# Side-chain replacements in a nanobody modelled against the immunity protein Imm1

The target is the immunity protein Imm1 from Chitinophaga, or possibly one domain of it, and the binder is a nanobody of 124 residues.

Target sequence: MKLSVDSWIENRNYSNDKDIKESDEAVTALQTLNGKNVTQLIVGDINGFMLIGGGPELFVVTQVVGEDKVFFNLINPGCVSDEEEITLVTGGQAGGFPKKKCVPLALAEQALTYYVKHGDRSPSLKWEE

Starting nanobody: QVQLQESGGGLVQAGGSLRLSCAASEHPPFPLVYGWFRQAPGKEREFVAAIKIMFDKPYYADSVKGRFTISRDNAKRTQYLQMSSLKPEDTAVYYCAASKFLGFPKYPDSTGYWGQGTQVTVSS

Structure prediction before any mutation:
Amino acid sequence: MKLSVDSWIENRNYSNDKDIKESDEAVTALQTLNGKNVTQLIVGDINGFMLIGGGPELFVVTQVVGEDKVFFNLINPGCVSDEEEITLVTGGQAGGFPKKKCVPLALAEQALTYYVKHGDRSPSLKWEE
Amino acid sequence: QVQLQESGGGLVQAGGSLRLSCAASEHPPFPLVYGWFRQAPGKEREFVAAIKIMFDKPYYADSVKGRFTISRDNAKRTQYLQMSSLKPEDTAVYYCAASKFLGFPKYPDSTGYWGQGTQVTVSS
């Protein structure tokens, strides 16, 4: 399973790709997302992957299944409004995301851990297609 | 290794149309953005259009909105740029790109996949 994390210096991205076997490597990388120069993590392969963007406090988490066909977004259970947006930096680019899709680190870590171990969405979390 | 190959460029009169194609030799790993850039002689490479897989609508530079349409056929690993109402100012080498990040750098770097380019010339 491949792990990729961005690293921006001015307008250049110095990302590293590496093969990982354990979820601890992915979670350690997630903890480096700072919403500034390290803003996007990807884990998986061509058949499907999990993308996590933002940081340091709030993240968007998306599972992509197949070649760009189906997206599942992690939902923050502590948020009932889908009309408010939060600006997060993902892949070095600022964007607005519905507040209900912006999750704290603990939920992002749970989703990422399960994905590395099982290749799927954690069934104990809430997801929206 | 992923290789991108553009085709469909050429000479066209102002007001005319062209369709550019960009085929990938294999699926890029973690493709999040598919895009087109262009570069005229002596100028910096500029953004033209992109599809970002997490967003409903394609993105266009202001200079091409309403005239150009980007699309993608995932089964064929091919992205397209339909160019209409072409102007002499659209004359450039057009490059396709794919990236695993939601933002593109201003210039090609090791984090993206870029084609070698196809010339589009719009005569007045």

Nothing here rests on binding measurements: every structure and outcome is a prediction. Residues are numbered sequentially along each chain, without an antibody numbering scheme.

The starting nanobody engages the target through all three complementarity-determining regions (CDRs). Phe30 and Leu32 of CDR1 lie on strands bearing the target's Ile42, Phe49 and Leu51. In CDR2, Ile53 and Met54 meet the target's Phe71, Leu51 and Thr62, while Lys52 hydrogen-bonds to its Gln93. CDR3 supplies a salt bridge from Lys100 to target Asp17 and backbone hydrogen bonds to target Gln40 and Gly91. Each design below alters the incumbent, the best nanobody so far, and is compared with it.

1. Gly103Leu adds a side chain to a CDR3 residue whose backbone hydrogen-bonds to that of the target's Gly91. The replacement is predicted to weaken binding, and the starting design remains the incumbent. No reliable pose emerges. Such a close approach of two backbones may leave no room for leucine, or require a conformation that glycine adopts more easily.

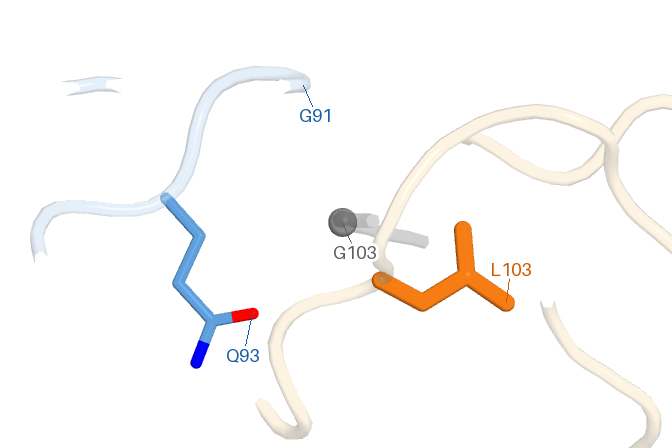
Gly103Leu beside target Gly91 and Gln93, with the old side chain gray, the new one orange and target residues blue, as in all close-ups. Dashes in these pictures mark polar contacts in a single prediction; the discussion ignores those that don't recur across predictions.

2. Phe30Asp replaces the CDR1 ring that lies across the target's Lys2, Ile42, Gly44, Asp45 and Phe49. The modelled interface deteriorates, and the design is set aside. The nanobody cannot be placed with confidence. Aspartate probably fails to cover this largely nonpolar patch, and it brings a negative charge near the target's Asp45.

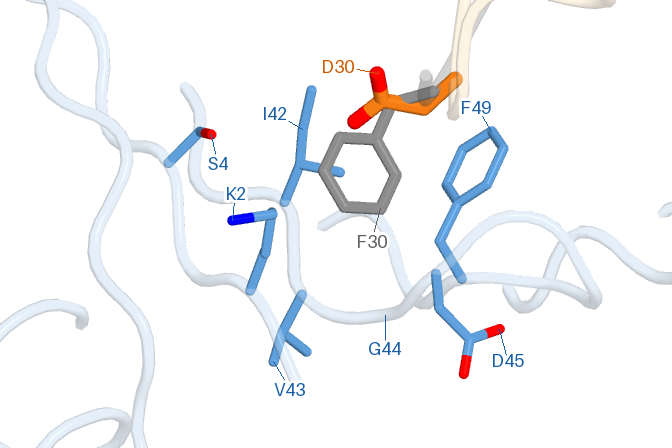
Phe30Asp with target Lys2, Ile42, Gly44, Asp45 and Phe49.

3. Thr111Ser removes a methyl group from a CDR3 residue resting against the target's Asn13 and Ser15. Predicted binding is essentially unchanged, so the incumbent stays. Serine retains only the Asn13 contact. Elsewhere, His27 leaves target Ile46, Phe101 leaves target Asn13, and framework Asn74 loses its hydrogen bond to the backbone of target Glu67. These contacts appear to contribute little.

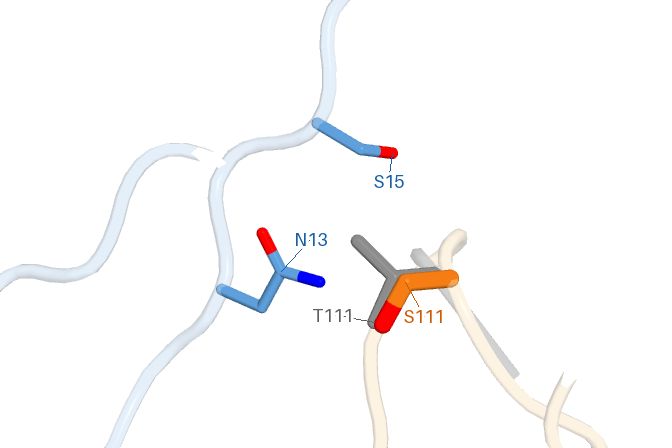
Thr111Ser next to target Asn13 and Ser15.

4. Thr111Gly removes the same side chain altogether, and with it the surface facing target Asn13 and Ser15. The modelled interaction is about as strong as before, and threonine is kept. Glycine makes no persistent contact, and the Asn74 hydrogen bond again disappears, suggesting that the interface depends on neither side chain.

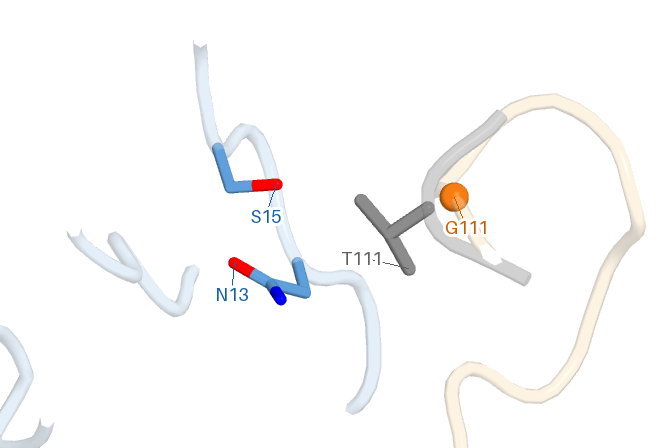
Thr111Gly with target Asn13 and Ser15.

5. Phe101Thr puts a small polar residue in place of the CDR3 ring that touches the target's Val5, Asp6, Asn13, Ser15 and Gln40. This is expected neither to help nor to hurt, and is not carried forward. Threonine touches target Trp8 instead, while Lys100 no longer packs against target Ser4. For all its reach, the ring seems to gain little from its mostly polar surroundings.

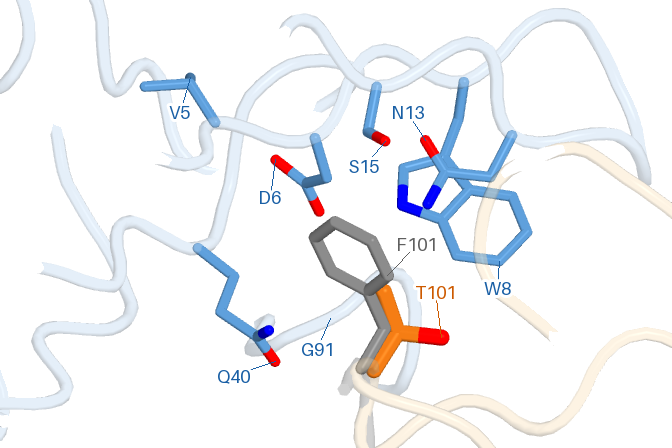
Phe101Thr among target Val5, Asp6, Trp8, Asn13, Ser15 and Gln40.

6. Leu32Tyr enlarges the CDR1 side chain seated on the target's Phe49 and Leu51. The design is predicted to bind more weakly, and leucine stays. The model settles on no dependable arrangement of the complex. A rigid ring tipped with a hydroxyl may be too long or too polar for this hydrophobic site.

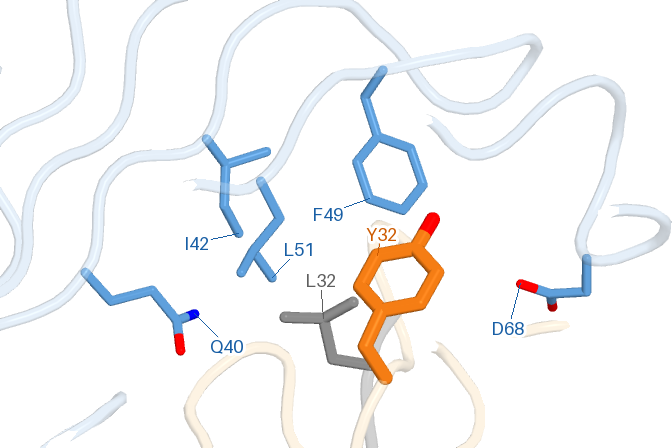
Leu32Tyr near target Ile42, Phe49 and Leu51.

7. Lys106Thr shortens and neutralizes a CDR3 residue that only grazes the target's Asn11. The modelled interface holds level, leaving the incumbent in place. Threonine has no lasting contact with the target, and the Asn74 hydrogen bond is lost once more. The lysine is probably too peripheral for its charge to matter.

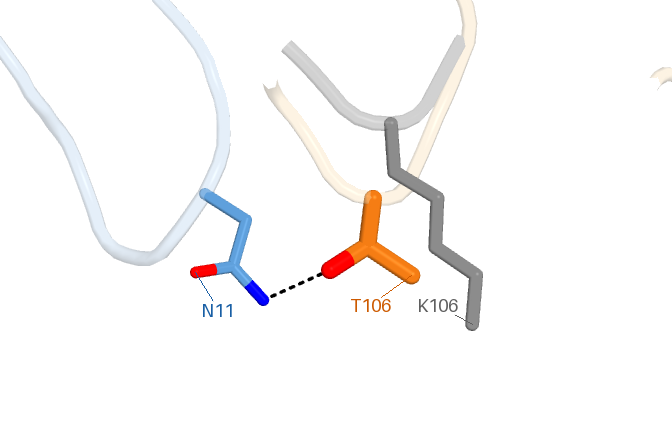
Lys106Thr beside target Asn11.

8. Phe101Val exchanges the ring lying against target Val5, Asp6, Asn13, Ser15 and Gln40 for a compact, branched hydrocarbon. The modelled interaction gets stronger, and this design becomes the incumbent. Valine contacts the target's Trp8, Asn13 and Gly91, while Leu32 gains a contact with target Ile42. A compact residue reaching both Trp8 and Gly91 may seat CDR3 better. Size alone is an insufficient explanation, since the similarly sized threonine, which misses Gly91, brings no predicted gain.

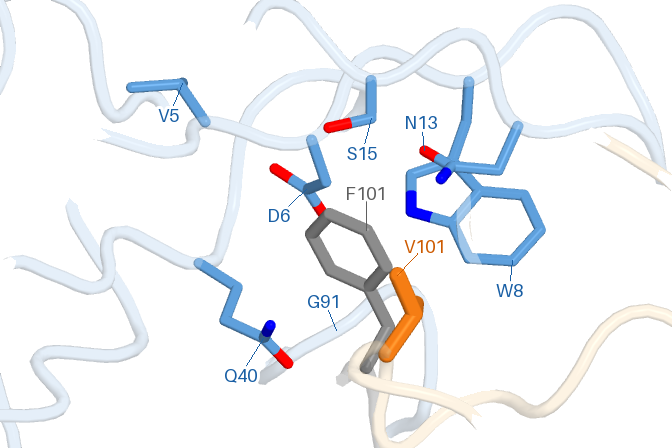
Phe101Val among target Asp6, Trp8, Asn13, Gln40 and Gly91.

9. Leu32Gln introduces an amide where leucine now touches the target's Ile42, Phe49 and Leu51. It is expected to hurt binding and is not retained. Glutamine keeps only Leu51, and the backbone of Leu102 loses its hydrogen bond to target Gln40. New contacts do not compensate: His27 touches target Glu67, Arg77 forms a salt bridge with that residue, and Tyr34 hydrogen-bonds to target Asp68. Together with the tyrosine result, this suggests that position 32 needs a nonpolar side chain of moderate size.

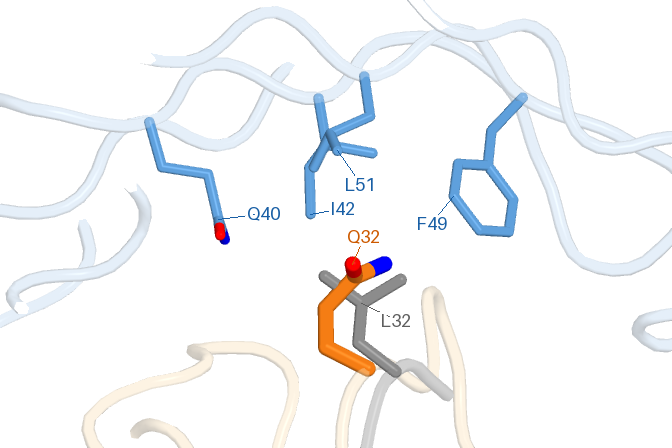
Leu32Gln with target Gln40, Ile42, Phe49 and Leu51.

10. Thr111Tyr places a large aromatic residue where threonine meets target Asn13 and Ser15. Predicted binding weakens sharply, and the incumbent stands. No trustworthy pose is obtained. Because serine and glycine are tolerated, crowding is the likely cause: a position can contribute little and still have no room to spare.

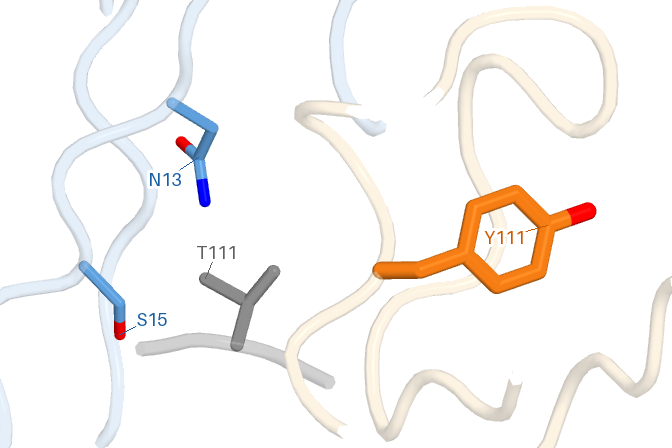
Thr111Tyr laid onto the incumbent's pose, beside target Asn13 and Ser15.

11. Val101Asn substitutes a small amide for the valine touching target Trp8, Asn13 and Gly91. The design is predicted to bind about as tightly as the incumbent, which keeps its place. Asparagine preserves the Trp8 and Gly91 contacts, and Lys100 gains a hydrogen bond to target Ser15. Fit therefore seems to matter more here than hydrophobicity.

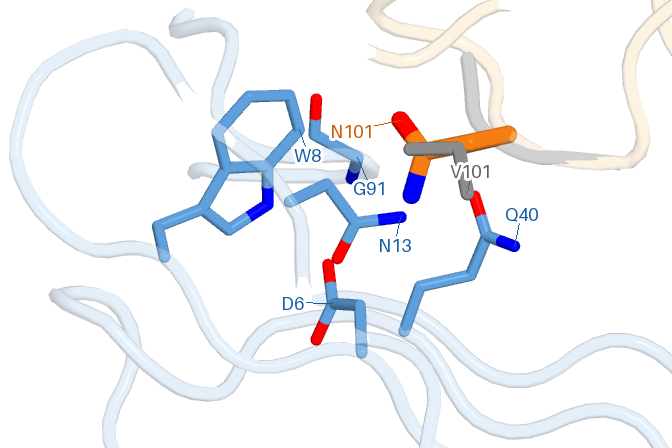
Val101Asn with target Trp8, Asn13 and Gly91.

12. Ile53Thr makes the CDR2 residue resting on the target's Phe71 smaller and more polar. The modelled interaction gets weaker, so isoleucine is retained. Threonine lies against target Asp68 rather than Phe71. The cost probably comes from giving up hydrophobic contact with the aromatic ring.

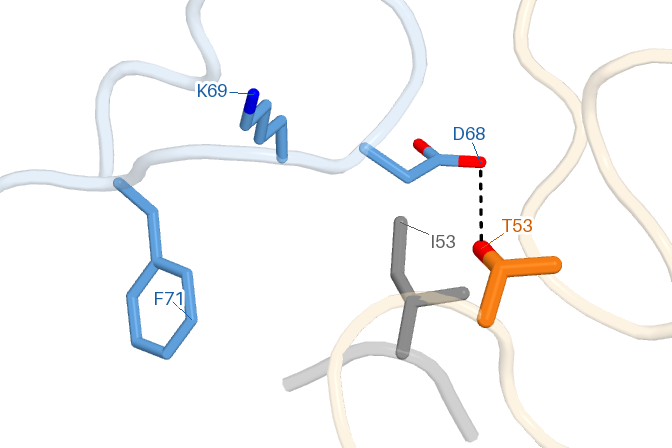
Ile53Thr near target Asp68, Lys69 and Phe71.

13. Pro29Leu alters a CDR1 residue that has no consistent contact with the target. The replacement is predicted to strengthen binding greatly and joins Val101 in the new incumbent. Leucine rests against target Asp45. In addition, His27 touches target Glu67, Tyr34 hydrogen-bonds to target Asp68, and Phe55 meets target Phe97. Removing proline's backbone constraint may let the loop and its neighbours settle more closely, although this effect cannot be separated from that of leucine's own contact.

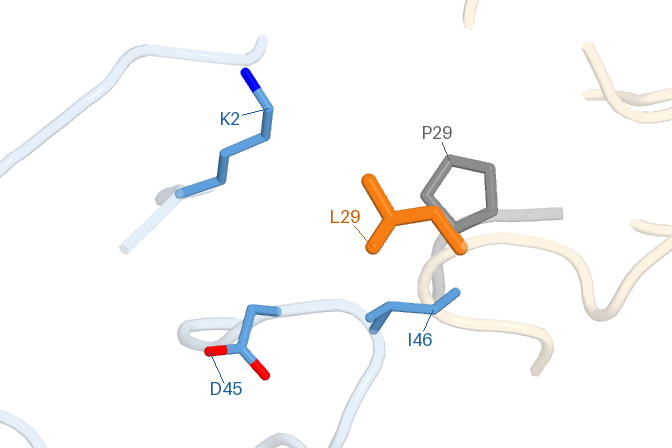
Pro29Leu beside target Lys2, Asp45 and Ile46.

14. Tyr107Asn shrinks a CDR3 side chain that merely brushes the target's Arg12. There is no appreciable change in predicted binding, and tyrosine stays. Asparagine lies against Arg12 and hydrogen-bonds to the backbone of target Asn13. At the rim of the interface, such a bond may simply replace one with water.

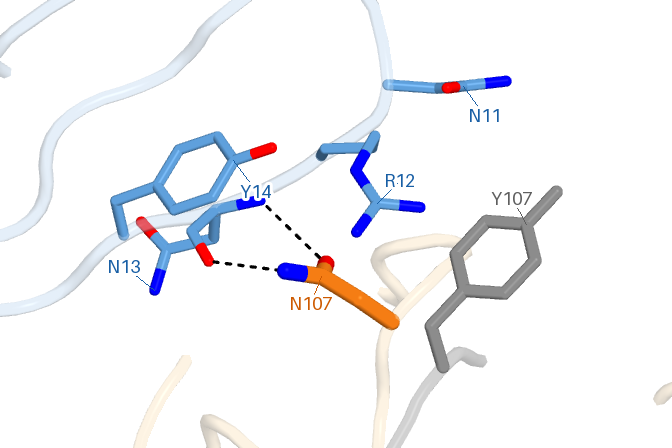
Tyr107Asn with target Asn11, Arg12, Asn13 and Tyr14.

15. Tyr34Met removes the CDR1 ring and hydroxyl through which the incumbent hydrogen-bonds to target Asp68. The modelled interface deteriorates, and the replacement is dropped. Methionine finds no stable partner on the target. Met54 gains a contact with target Phe71, but Lys52 no longer packs against target Gln93, and Phe55 leaves target Phe97. Tyrosine plausibly both bonds to the carboxylate and helps hold CDR2 in position.

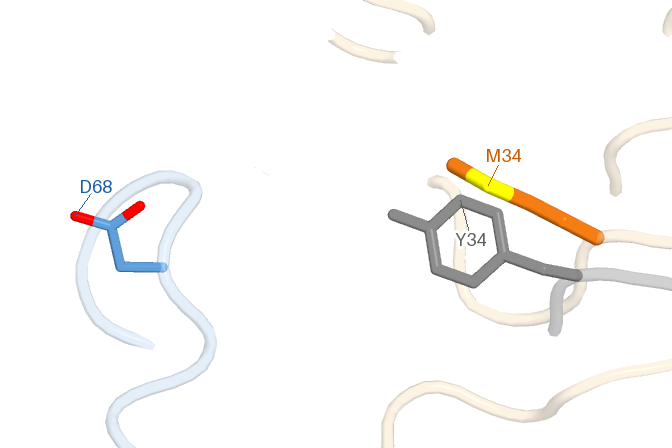
Tyr34Met beside target Asp68.

The best design overall carries Pro29Leu/Phe101Val. It is predicted to bind much more tightly than the starting nanobody, with moderate confidence in the modelled interface.

Final nanobody: QVQLQESGGGLVQAGGSLRLSCAASEHPLFPLVYGWFRQAPGKEREFVAAIKIMFDKPYYADSVKGRFTISRDNAKRTQYLQMSSLKPEDTAVYYCAASKVLGFPKYPDSTGYWGQGTQVTVSS

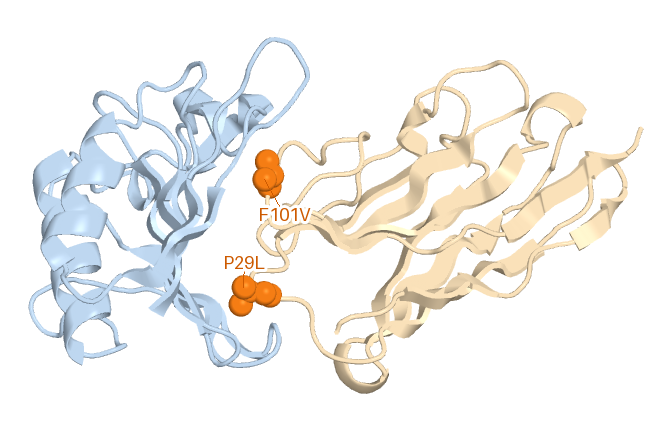
The final complex, with the target pale blue, the binder pale orange and the side chains that differ from the start shown as orange spheres.

Against this target, the predictions favor hydrophobic coverage of the strands bearing Ile42, Phe49, Leu51 and Phe71. In the binder, that means phenylalanine at position 30, leucine at 32 and isoleucine at 53. Leucine is preferred to proline at 29, beside target Asp45, and tyrosine to methionine at 34, facing target Asp68. In CDR3, the models favor glycine at 103 and a compact residue at 101, valine or asparagine, that reaches target Trp8 and Gly91. The polar contacts of Lys52, Lys100 and Leu102 persist in the final model, but these residues are never replaced, so their importance is untested.

Binder positions 106 and 107 tolerate the smaller polar residues tried, and 111 accepts serine or glycine. The changes that the predictions advise against are polar or charged replacements at 30, 32 and 53, loss of the tyrosine at 34, and added bulk at 32, 103 or 111.